# Shaping a minibinder for a condensation domain-containing protein

Our target is a condensation domain-containing protein from Kineosporiaceae.

Target sequence: MGSESLPLWSVTLTVAGEAVDVCEVRAALDRLLAQHPFLSSVRYSATRAELRYWDEARDVDDAAAMALRLWPEHRVSAGLPAWSVAGLEVVDRATVEHRAQATGRHRRGLSARRPRTLDLIGDIAPW

Starting minibinder: MDARYLSLYLSASGYRLWFPYGGDPDEARPYADIPAEYLAGADEAGFDERFRRLLRRLKAELAR

In silico complex, binder last:
């Protein structure tokens, strides 16, 4: 039972490739989001997409490996274009919170500590 | 040495990986280039282990 609290990682994955009809890209991303309700936001164009989400993983390496597999593993089921990784950033939660404090956010408790949201409100928008 | 951050971006020769462990994130940061083919086939069996092994090697080199 691996439910002991694994660290959380903020993941930003960017993929890019040959142009595809942007309406088809959006439809495929809608399907991906339905399959993976933990995606926080998605931005896209005819040639690239940016996916952001929180991941529970034992370390940054696992979070990065999972992020790199996200697109190719779900291409067929979601109908995603055959794009490849253009960028990846994985940052642990403590660092994200520390940076938020350092940038002048003086109010406490207004960080990623707003869990409740379960509502997969993945926000999908064009660039 | 535990990295709390990983950044990887496409470059002219493949992917460039930054590993800002222990360093000032605003200073020049060490990086490693990896061949683009290394990330090909990420959906194939064995990718996770191969990727973790690569990262472990690069982190050791960048931390020197």
């Amino acid at each position: 039972m691996g439910s002991e609290s694994l660290p959380l990682w903020s993941v930003t994955l960017t993929v890019a490739g040959e142009a595809v009809d942007v309406c088809e890209v959006r439809a495929a991303l809608d399907r991906l989001l339905a399959q993976h309700p933990f995606l926080s936001s998605v931005r896209y164009s005819a040639t690239r997409a940016e996916l952001r989400y929180w991941d529970e993983a034992r370390d940054v390496d696992d979070a990065a490996a999972m992020a790199l597999r996200l697109w190719p593993e779900h291409r067929v089921s979601a109908g995603l274009p055959a794009w490849s990784v253009a960028g990846l950033e994985v940052v642990d939660r403590a660092t994200v919170e520390h940076r938020a404090q350092a940038t002048g956010r003086h109010r406490r408790g207004l960080s990623a500590r707003r869990p409740r949201t379960l509502d997969l409100i993945g926000d999908i928008a064009p660039w | 040495m535990d990295a709390r951050y990983l950044s990887l971006y496409l470059s002219a020769s493949g992917y460039r990986l930054w590993f800002p462990y222990g360093g000032d994130p605003d200073e020049a940061r060490p990086y490693a280039d990896i061949p683009a083919e290394y990330l090909a086939g990420a959906d194939e069996a064995g990718f996770d282990e191969r990727f973790r092994r690569l990262l472990r090697r690069l982190k050791a080199e960048l931390a020197r």

Every structure and every shift in binding here is computed, not measured.

## 1. Candidate R4H, Y9W, A42V

With R4H, Y9W and A42V in place, the binder is predicted to bind worse. In the starting design, binder Arg4 makes a backbone hydrogen bond with target Asp92, while binder Tyr9 and Ala42 rest against target Gly87 and Arg69. The candidate has no reliable bound structure, so the cause stays open. The start remains our template, the best design so far.

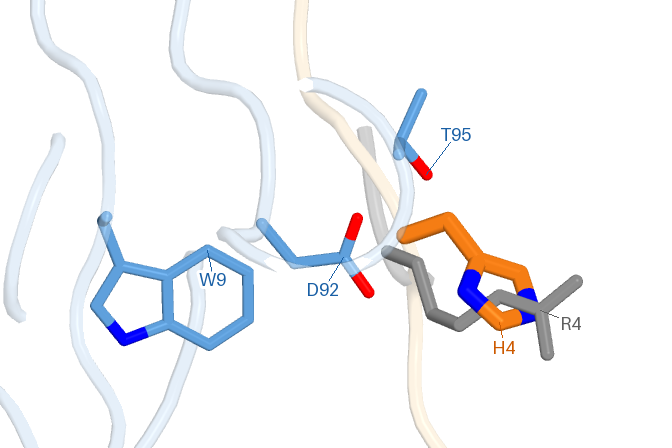
R4H near target Trp9, Asp92 and Thr95, with the old side chain gray, the new one orange and target residues blue. These views use one predicted model apiece and draw its polar contacts as dashes; the description keeps to bonds found in a majority of the models.

## 2. Candidate L8I, L55H, K59H

Incorporating L8I, L55H and K59H is predicted to reduce affinity sharply. The template's Leu8 pairs with the backbone of target Leu88, and its helix residues Leu55 and Lys59 meet target Asp61. Histidine, mostly neutral, would be a poor substitute in the lysine's salt bridge, though the new placement is too uncertain to tell. We keep the template.

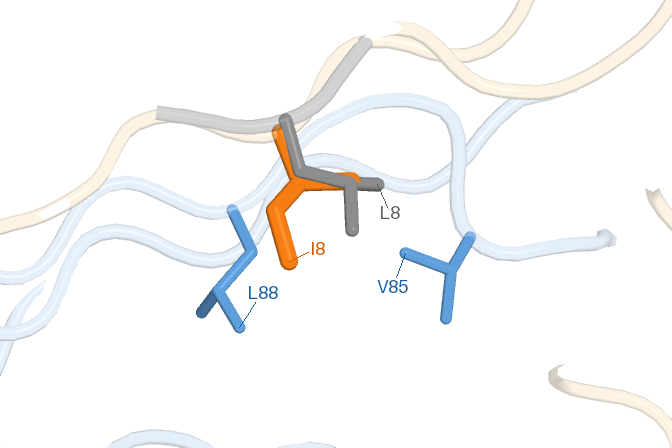
L8I beside target Val85 and Leu88.

## 3. Candidate L6I, Y15F, D48P

Against the target, the L6I, Y15F, D48P form is predicted to perform far worse than the template. Lacking a dependable structure, we reason from chemistry. Phenylalanine has no hydroxyl to keep binder Tyr15's hydrogen bond to the backbone of target Val85, and proline may distort the binder's helix. Nothing carries forward.

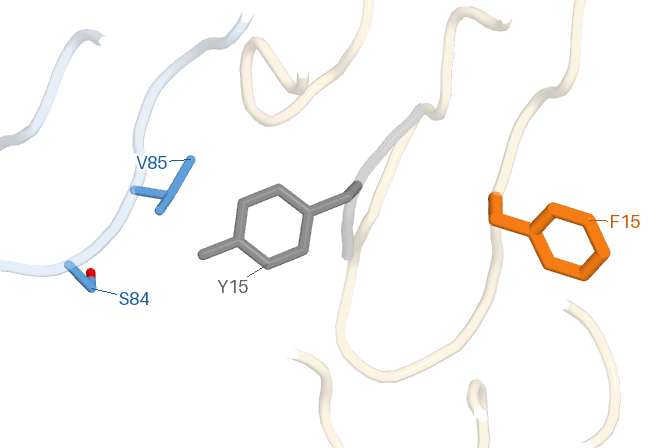
Y15F laid onto the template's pose, near target Ser84 and Val85.

## 4. Candidate L8I, L10A, D24Y

With L8I, L10A and D24Y in place, the binder is predicted to bind far better. On its first strand, Ile8 keeps the backbone bond to target Leu88 and now also nestles against that residue. Binder Ala10 preserves both bonding and packing with target Ala86, while loop position 24 has no lasting contact before or after.

Isoleucine suits strands, so the added packing is an attractive explanation. But L8I also appears in candidate 2, and no mutation is isolated. All three enter the template.

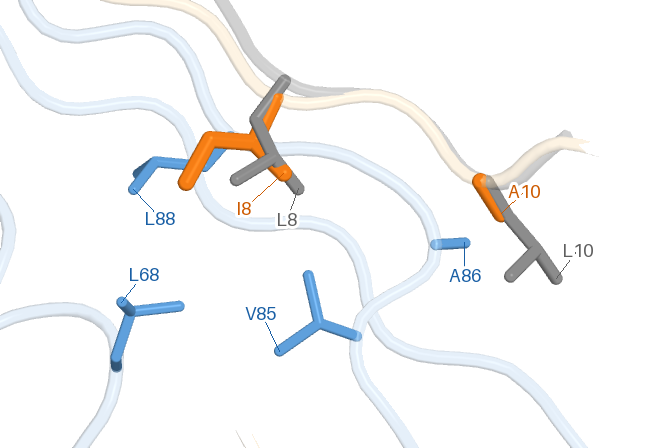
L8I and L10A among target Leu68, Val85, Ala86 and Leu88.

## 5. Candidate Y9H, D43W, R52N

Incorporating Y9H, D43W and R52N is expected to reduce affinity. Binder Asn52 cannot keep arginine's salt bridge to target Asp62, and binder His9 only grazes the target strand. In the binder's loop, Asp43 meets target Pro72 and Glu73, whereas tryptophan holds only Pro72. Any of these losses could matter, and the template stands.

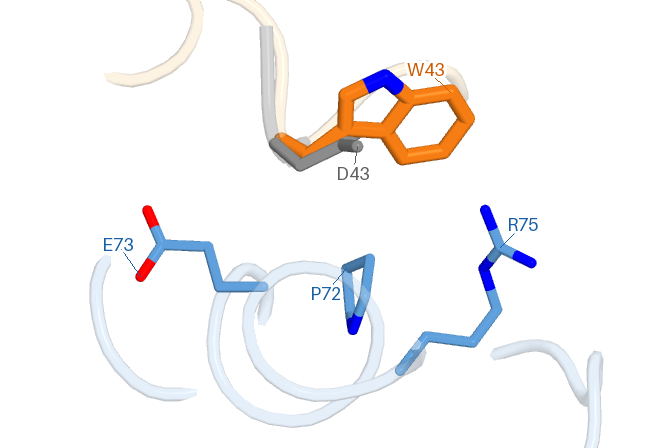
D43W beside target Pro72, Glu73 and Arg75.

## 6. Candidate I8M, Y9N, D43M

The I8M, Y9N, D43M form is computed to perform far worse than the template. A flexible chain replaces the branched one against target Leu88, and the ring over target Gly87 disappears. That may loosen the binder's strand, but we have no trustworthy complex to check. We leave these mutations behind.

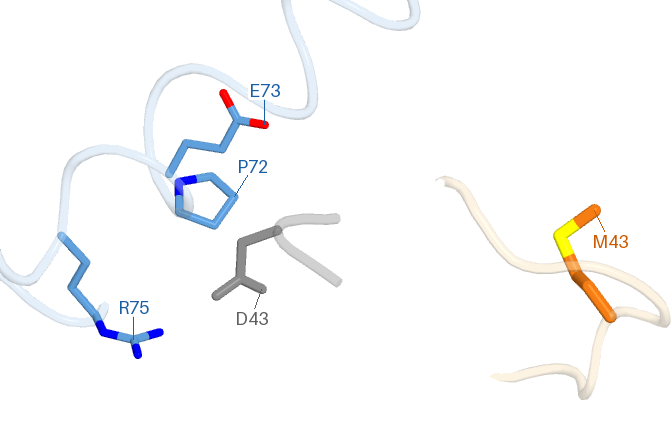
D43M overlaid on the template's pose, near target Pro72, Glu73 and Arg75.

## 7. Candidate Y15R, A42M, F47L

With Y15R, A42M and F47L in place, predicted binding is much weaker. The template sets Tyr15 against target Val85, Ala42 against target Arg69, and Phe47 against target Leu68 and Arg69. Losing aromatic surface or crowding the loop could hurt, although the candidate's position is unresolved. The template is unchanged.

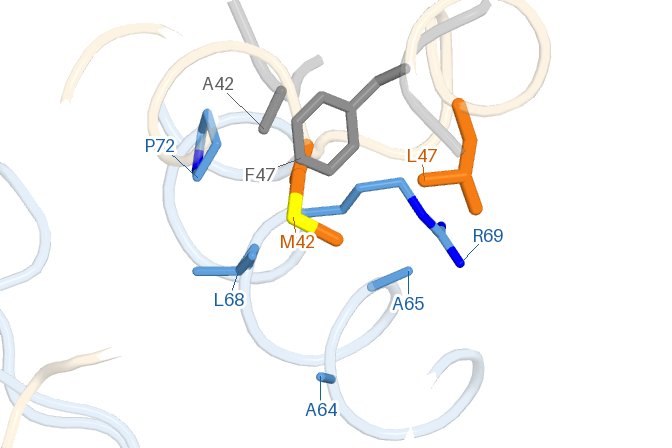
F47L and A42M laid onto the template's pose, near target Leu68, Arg69 and Pro72.

## 8. Candidate A3W, S7L, D48I

Incorporating A3W, S7L and D48I is predicted to boost affinity. Notice the trade on the binder's helix: Ile48 gives up a salt bridge to target Arg69, yet still lies against it and reaches target Ala65 too. Binder Leu7 settles against target Glu89, while binder Trp3, like the alanine before it, only brushes the surface.

Nearby, the backbones of binder Ala42 and Glu44 gain hydrogen bonds to target Arg69, which loses touch with binder Phe47. Ala42 also reaches target Leu68. Perhaps this arrangement outweighs the lost charge pair, though we cannot credit any single mutation. This becomes our template.

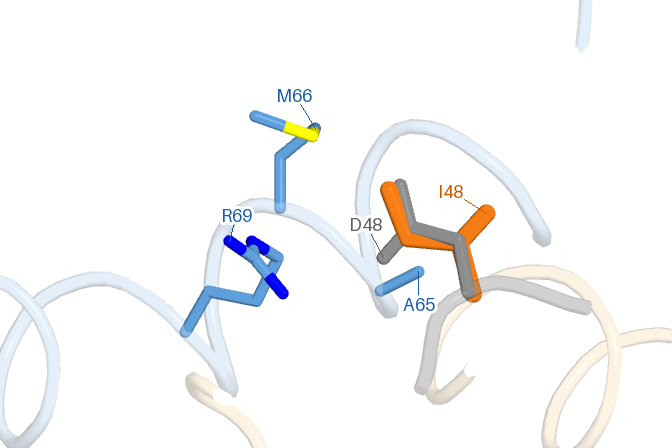
D48I beside target Ala65, Met66 and Arg69.

## 9. Candidate I8M, F51M, L55F

Against the target, the I8M, F51M, L55F form is expected to fare far worse than the template. Binder Phe51 normally covers target Ala64, Ala65 and Leu68, a nonpolar helix face. Replacing it along with binder Ile8 may weaken packing on helix and strand together, but no reliable structure confirms that. We keep the template.

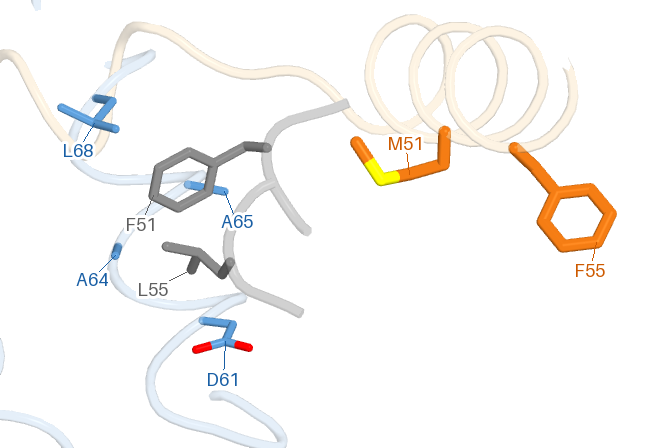
F51M and L55F overlaid on the template's pose, near target Asp61, Ala64, Ala65 and Leu68.

## 10. Candidate L6I, A12P, A45P

With L6I, A12P and A45P in place, the binder is predicted to bind worse. Its Ile6 keeps the backbone bond to target Val90 and adds contact with target Val60. Neither proline steadily touches the target, but binder Glu44 loses its bond to target Arg69, possibly because neighbouring Pro45 constrains the loop. None is retained.

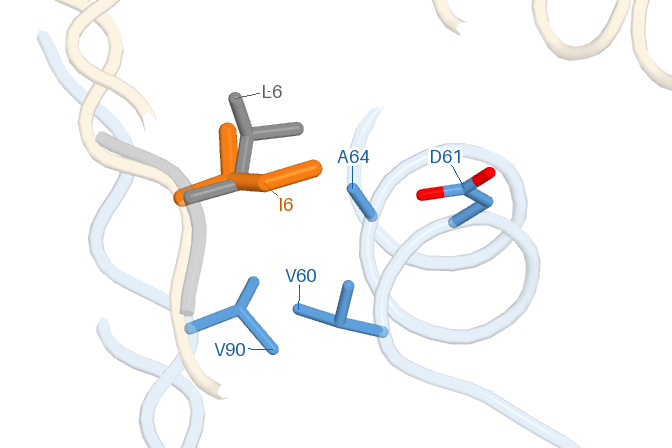
L6I among target Val60, Asp61, Ala64 and Val90.

## 11. Candidate D43V, I48D, K59N

Incorporating D43V, I48D and K59N cuts predicted affinity steeply, and the binding geometry is uncertain. Earlier templates accommodate Asp48, so that reversal may not be the whole story. The binder also loses the positive charge facing target Asp61 and changes its loop beside target Pro72. The template stays.

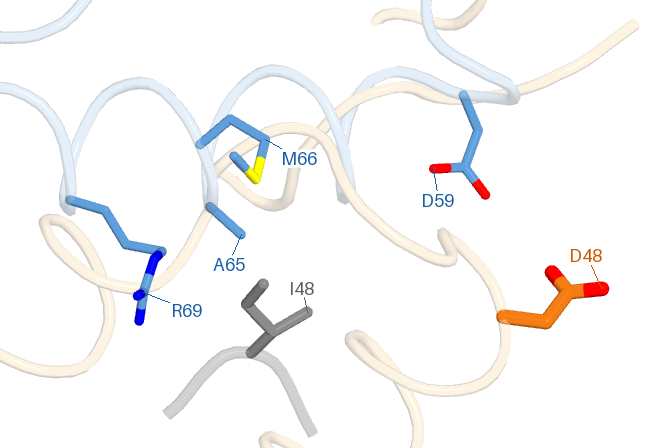
I48D laid onto the template's pose, near target Ala65, Met66 and Arg69.

## 12. Candidate L6I, S11I, Y15F

The L6I, S11I, Y15F form is predicted to perform far worse than the template. Binder Ser11 has no persistent contact to lose, and the other mutations repeat from candidate 3. The missing hydroxyl facing target Val85 is again a suspect, but we have no dependable structure and cannot separate Y15F from its companions. We retain the template.

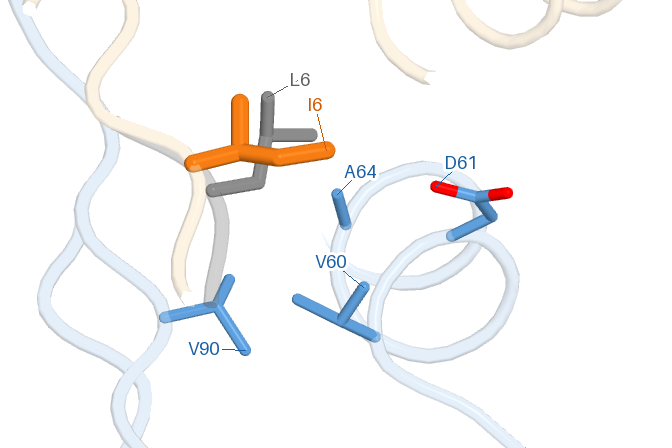
L6I near target Val60, Ala64 and Val90.

## 13. Candidate D43Y, F51W, L55Y

With D43Y, F51W and L55Y in place, modelled binding is far worse. All three side chains grow. Binder Phe51 and Leu55 already touch the target helix from Asp61 to Leu68, so larger rings may not fit. With the placement unresolved, that remains a guess. The template holds.

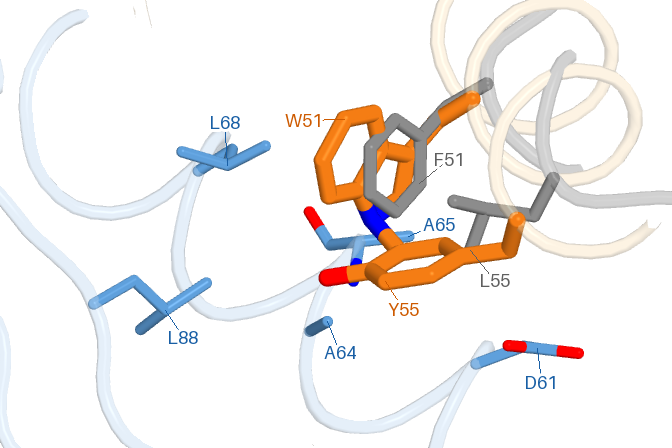
F51W and L55Y beside target Asp61, Ala64, Ala65 and Leu68.

## 14. Candidate R4N, D43G, R52D

Incorporating R4N, D43G and R52D is predicted to reduce affinity. In this template, Arg4 forms a salt bridge with target Asp92, and asparagine keeps only the backbone bond. Binder Arg52 pairs with target Asp59 and Asp62, whereas aspartate puts like charge near target Asp61 and Asp62, suggesting repulsion. The binder loop carrying Gly43 also loses contact with target Arg69 at Ala42 and Glu44. We adopt none of these mutations.

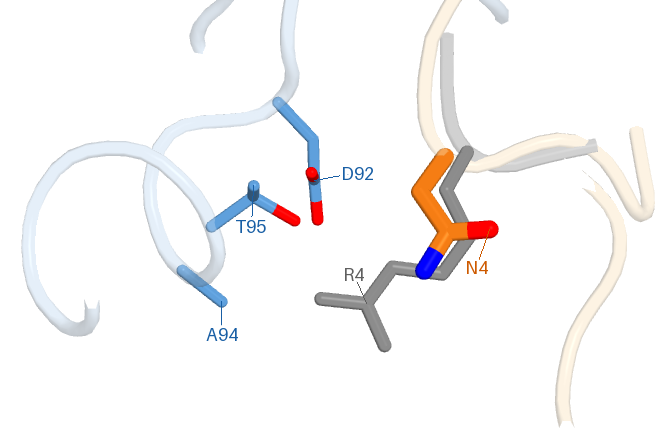
R4N beside target Asp92, Ala94 and Thr95.

## 15. Candidate L6I, F51M, L55F

Against the target, the L6I, F51M, L55F form is computed to do worse than the template. Binder Ile6 and Phe55 both reach target Ala64, among other gains. But binder Met51 keeps only target Ala65 from the patch that phenylalanine covers, and binder Tyr9 loses its hydrogen bond and packing with target Glu89. Those losses may outweigh the gains. The template remains.

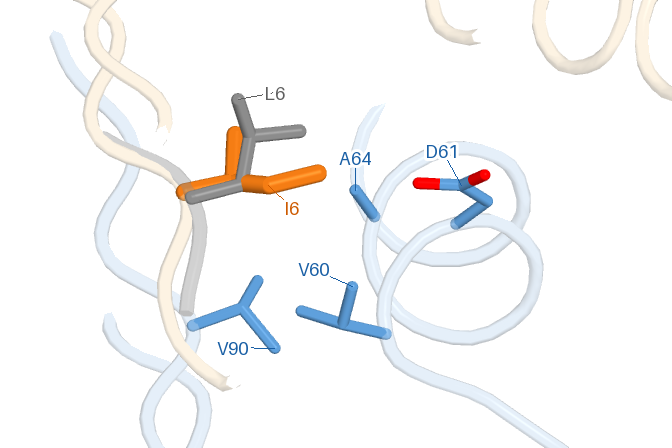
L6I with target Val60, Asp61, Ala64 and Val90.

## 16. Candidate L7S, I8L, A10P

With L7S, I8L and A10P in place, the binder is expected to bind worse. Its Ser7 still touches target Glu89, but its Leu8 keeps only the backbone bond to target Leu88. Binder Pro10, which has no amide hydrogen, loses the backbone bond to target Ala86. A weaker strand pairing is plausible, and we keep the template.

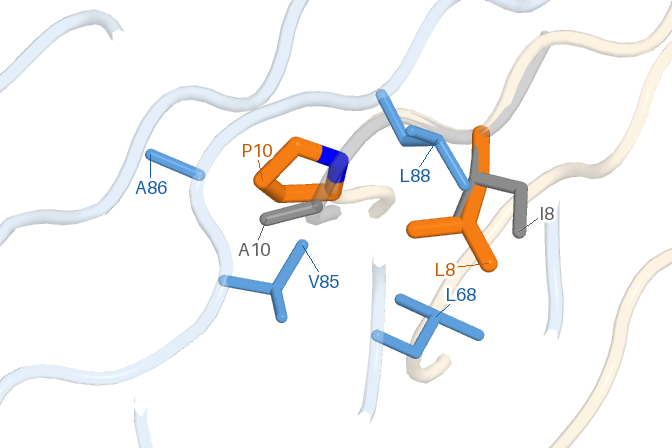
I8L and A10P among target Leu68, Val85, Ala86 and Leu88.

## 17. Candidate L7R, I48V, K59L

Incorporating L7R, I48V and K59L is predicted to reduce affinity greatly. Binder Arg7 could in principle pair with target Glu89, but valine offers less surface to target Ala65 and Arg69, and leucine cannot form the salt bridge to target Asp61. No convincing complex emerges to test these ideas. The template stands.

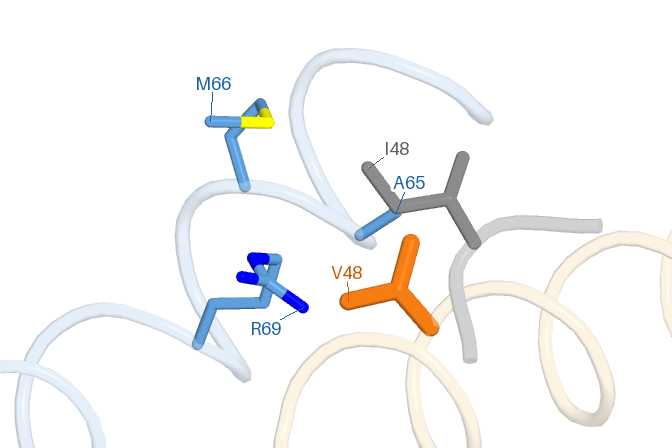
I48V overlaid on the template's pose, near target Ala65, Met66 and Arg69.

## 18. Candidate L7K, Y9W, E44Y

The L7K, Y9W, E44Y form is predicted to perform far worse than the template. Binder Lys7 gains a salt bridge to target Glu89, but binder Trp9 loses tyrosine's hydrogen bond and packing there. Binder Tyr44 rests on target Arg69 and Pro72 without the former backbone bond, and its neighbours Ala42 and Asp43 shed contacts. The new charge pair apparently cannot compensate, so the template stays.

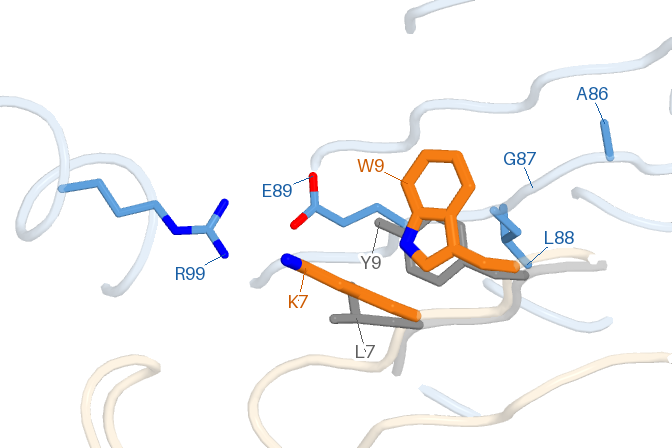
Y9W and L7K near target Ala86, Gly87 and Glu89.

## What this target wants

The best design is candidate 8, predicted to bind far better than the start. It carries A3W, S7L, L8I, L10A, D24Y and D48I.

Final sequence: MDWRYLLIYASASGYRLWFPYGGYPDEARPYADIPAEYLAGADEAGFIERFRRLLRRLKAELAR

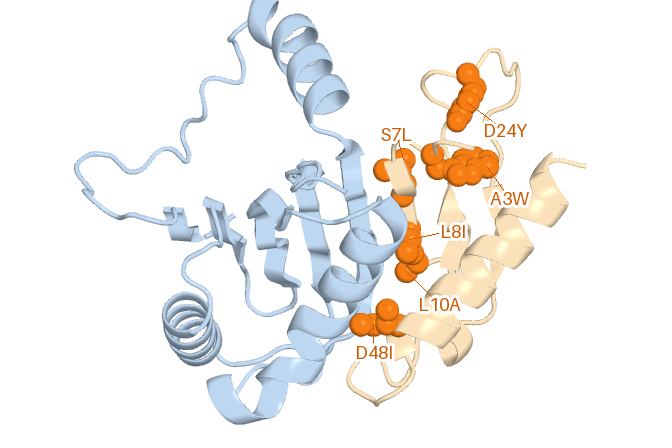
The final complex, with the target pale blue, the binder pale orange and side chains changed from the start as orange spheres.

The predictions favor backbone pairing from binder positions 4, 6, 8 and 10 to target Asp92, Val90, Leu88 and Ala86. In the preferred binder, branched Ile8 and small Ala10 sit on that strand, while Tyr9 and Tyr15 hydrogen-bond to target Glu89 and Val85.

Against the target helix, they favor nonpolar binder Phe47, Ile48, Phe51 and Leu55, with the backbone of binder Ala42 and Glu44 holding target Arg69. Positive charges at binder positions 4, 52 and 59 complement the target's aspartates.

They disfavor candidates that remove those charges or tyrosines, replace binder Phe51, enlarge binder residues 42 to 44, or put proline into the binding strand or helix. Because the mutations come in groups, each of these preferences remains an inference.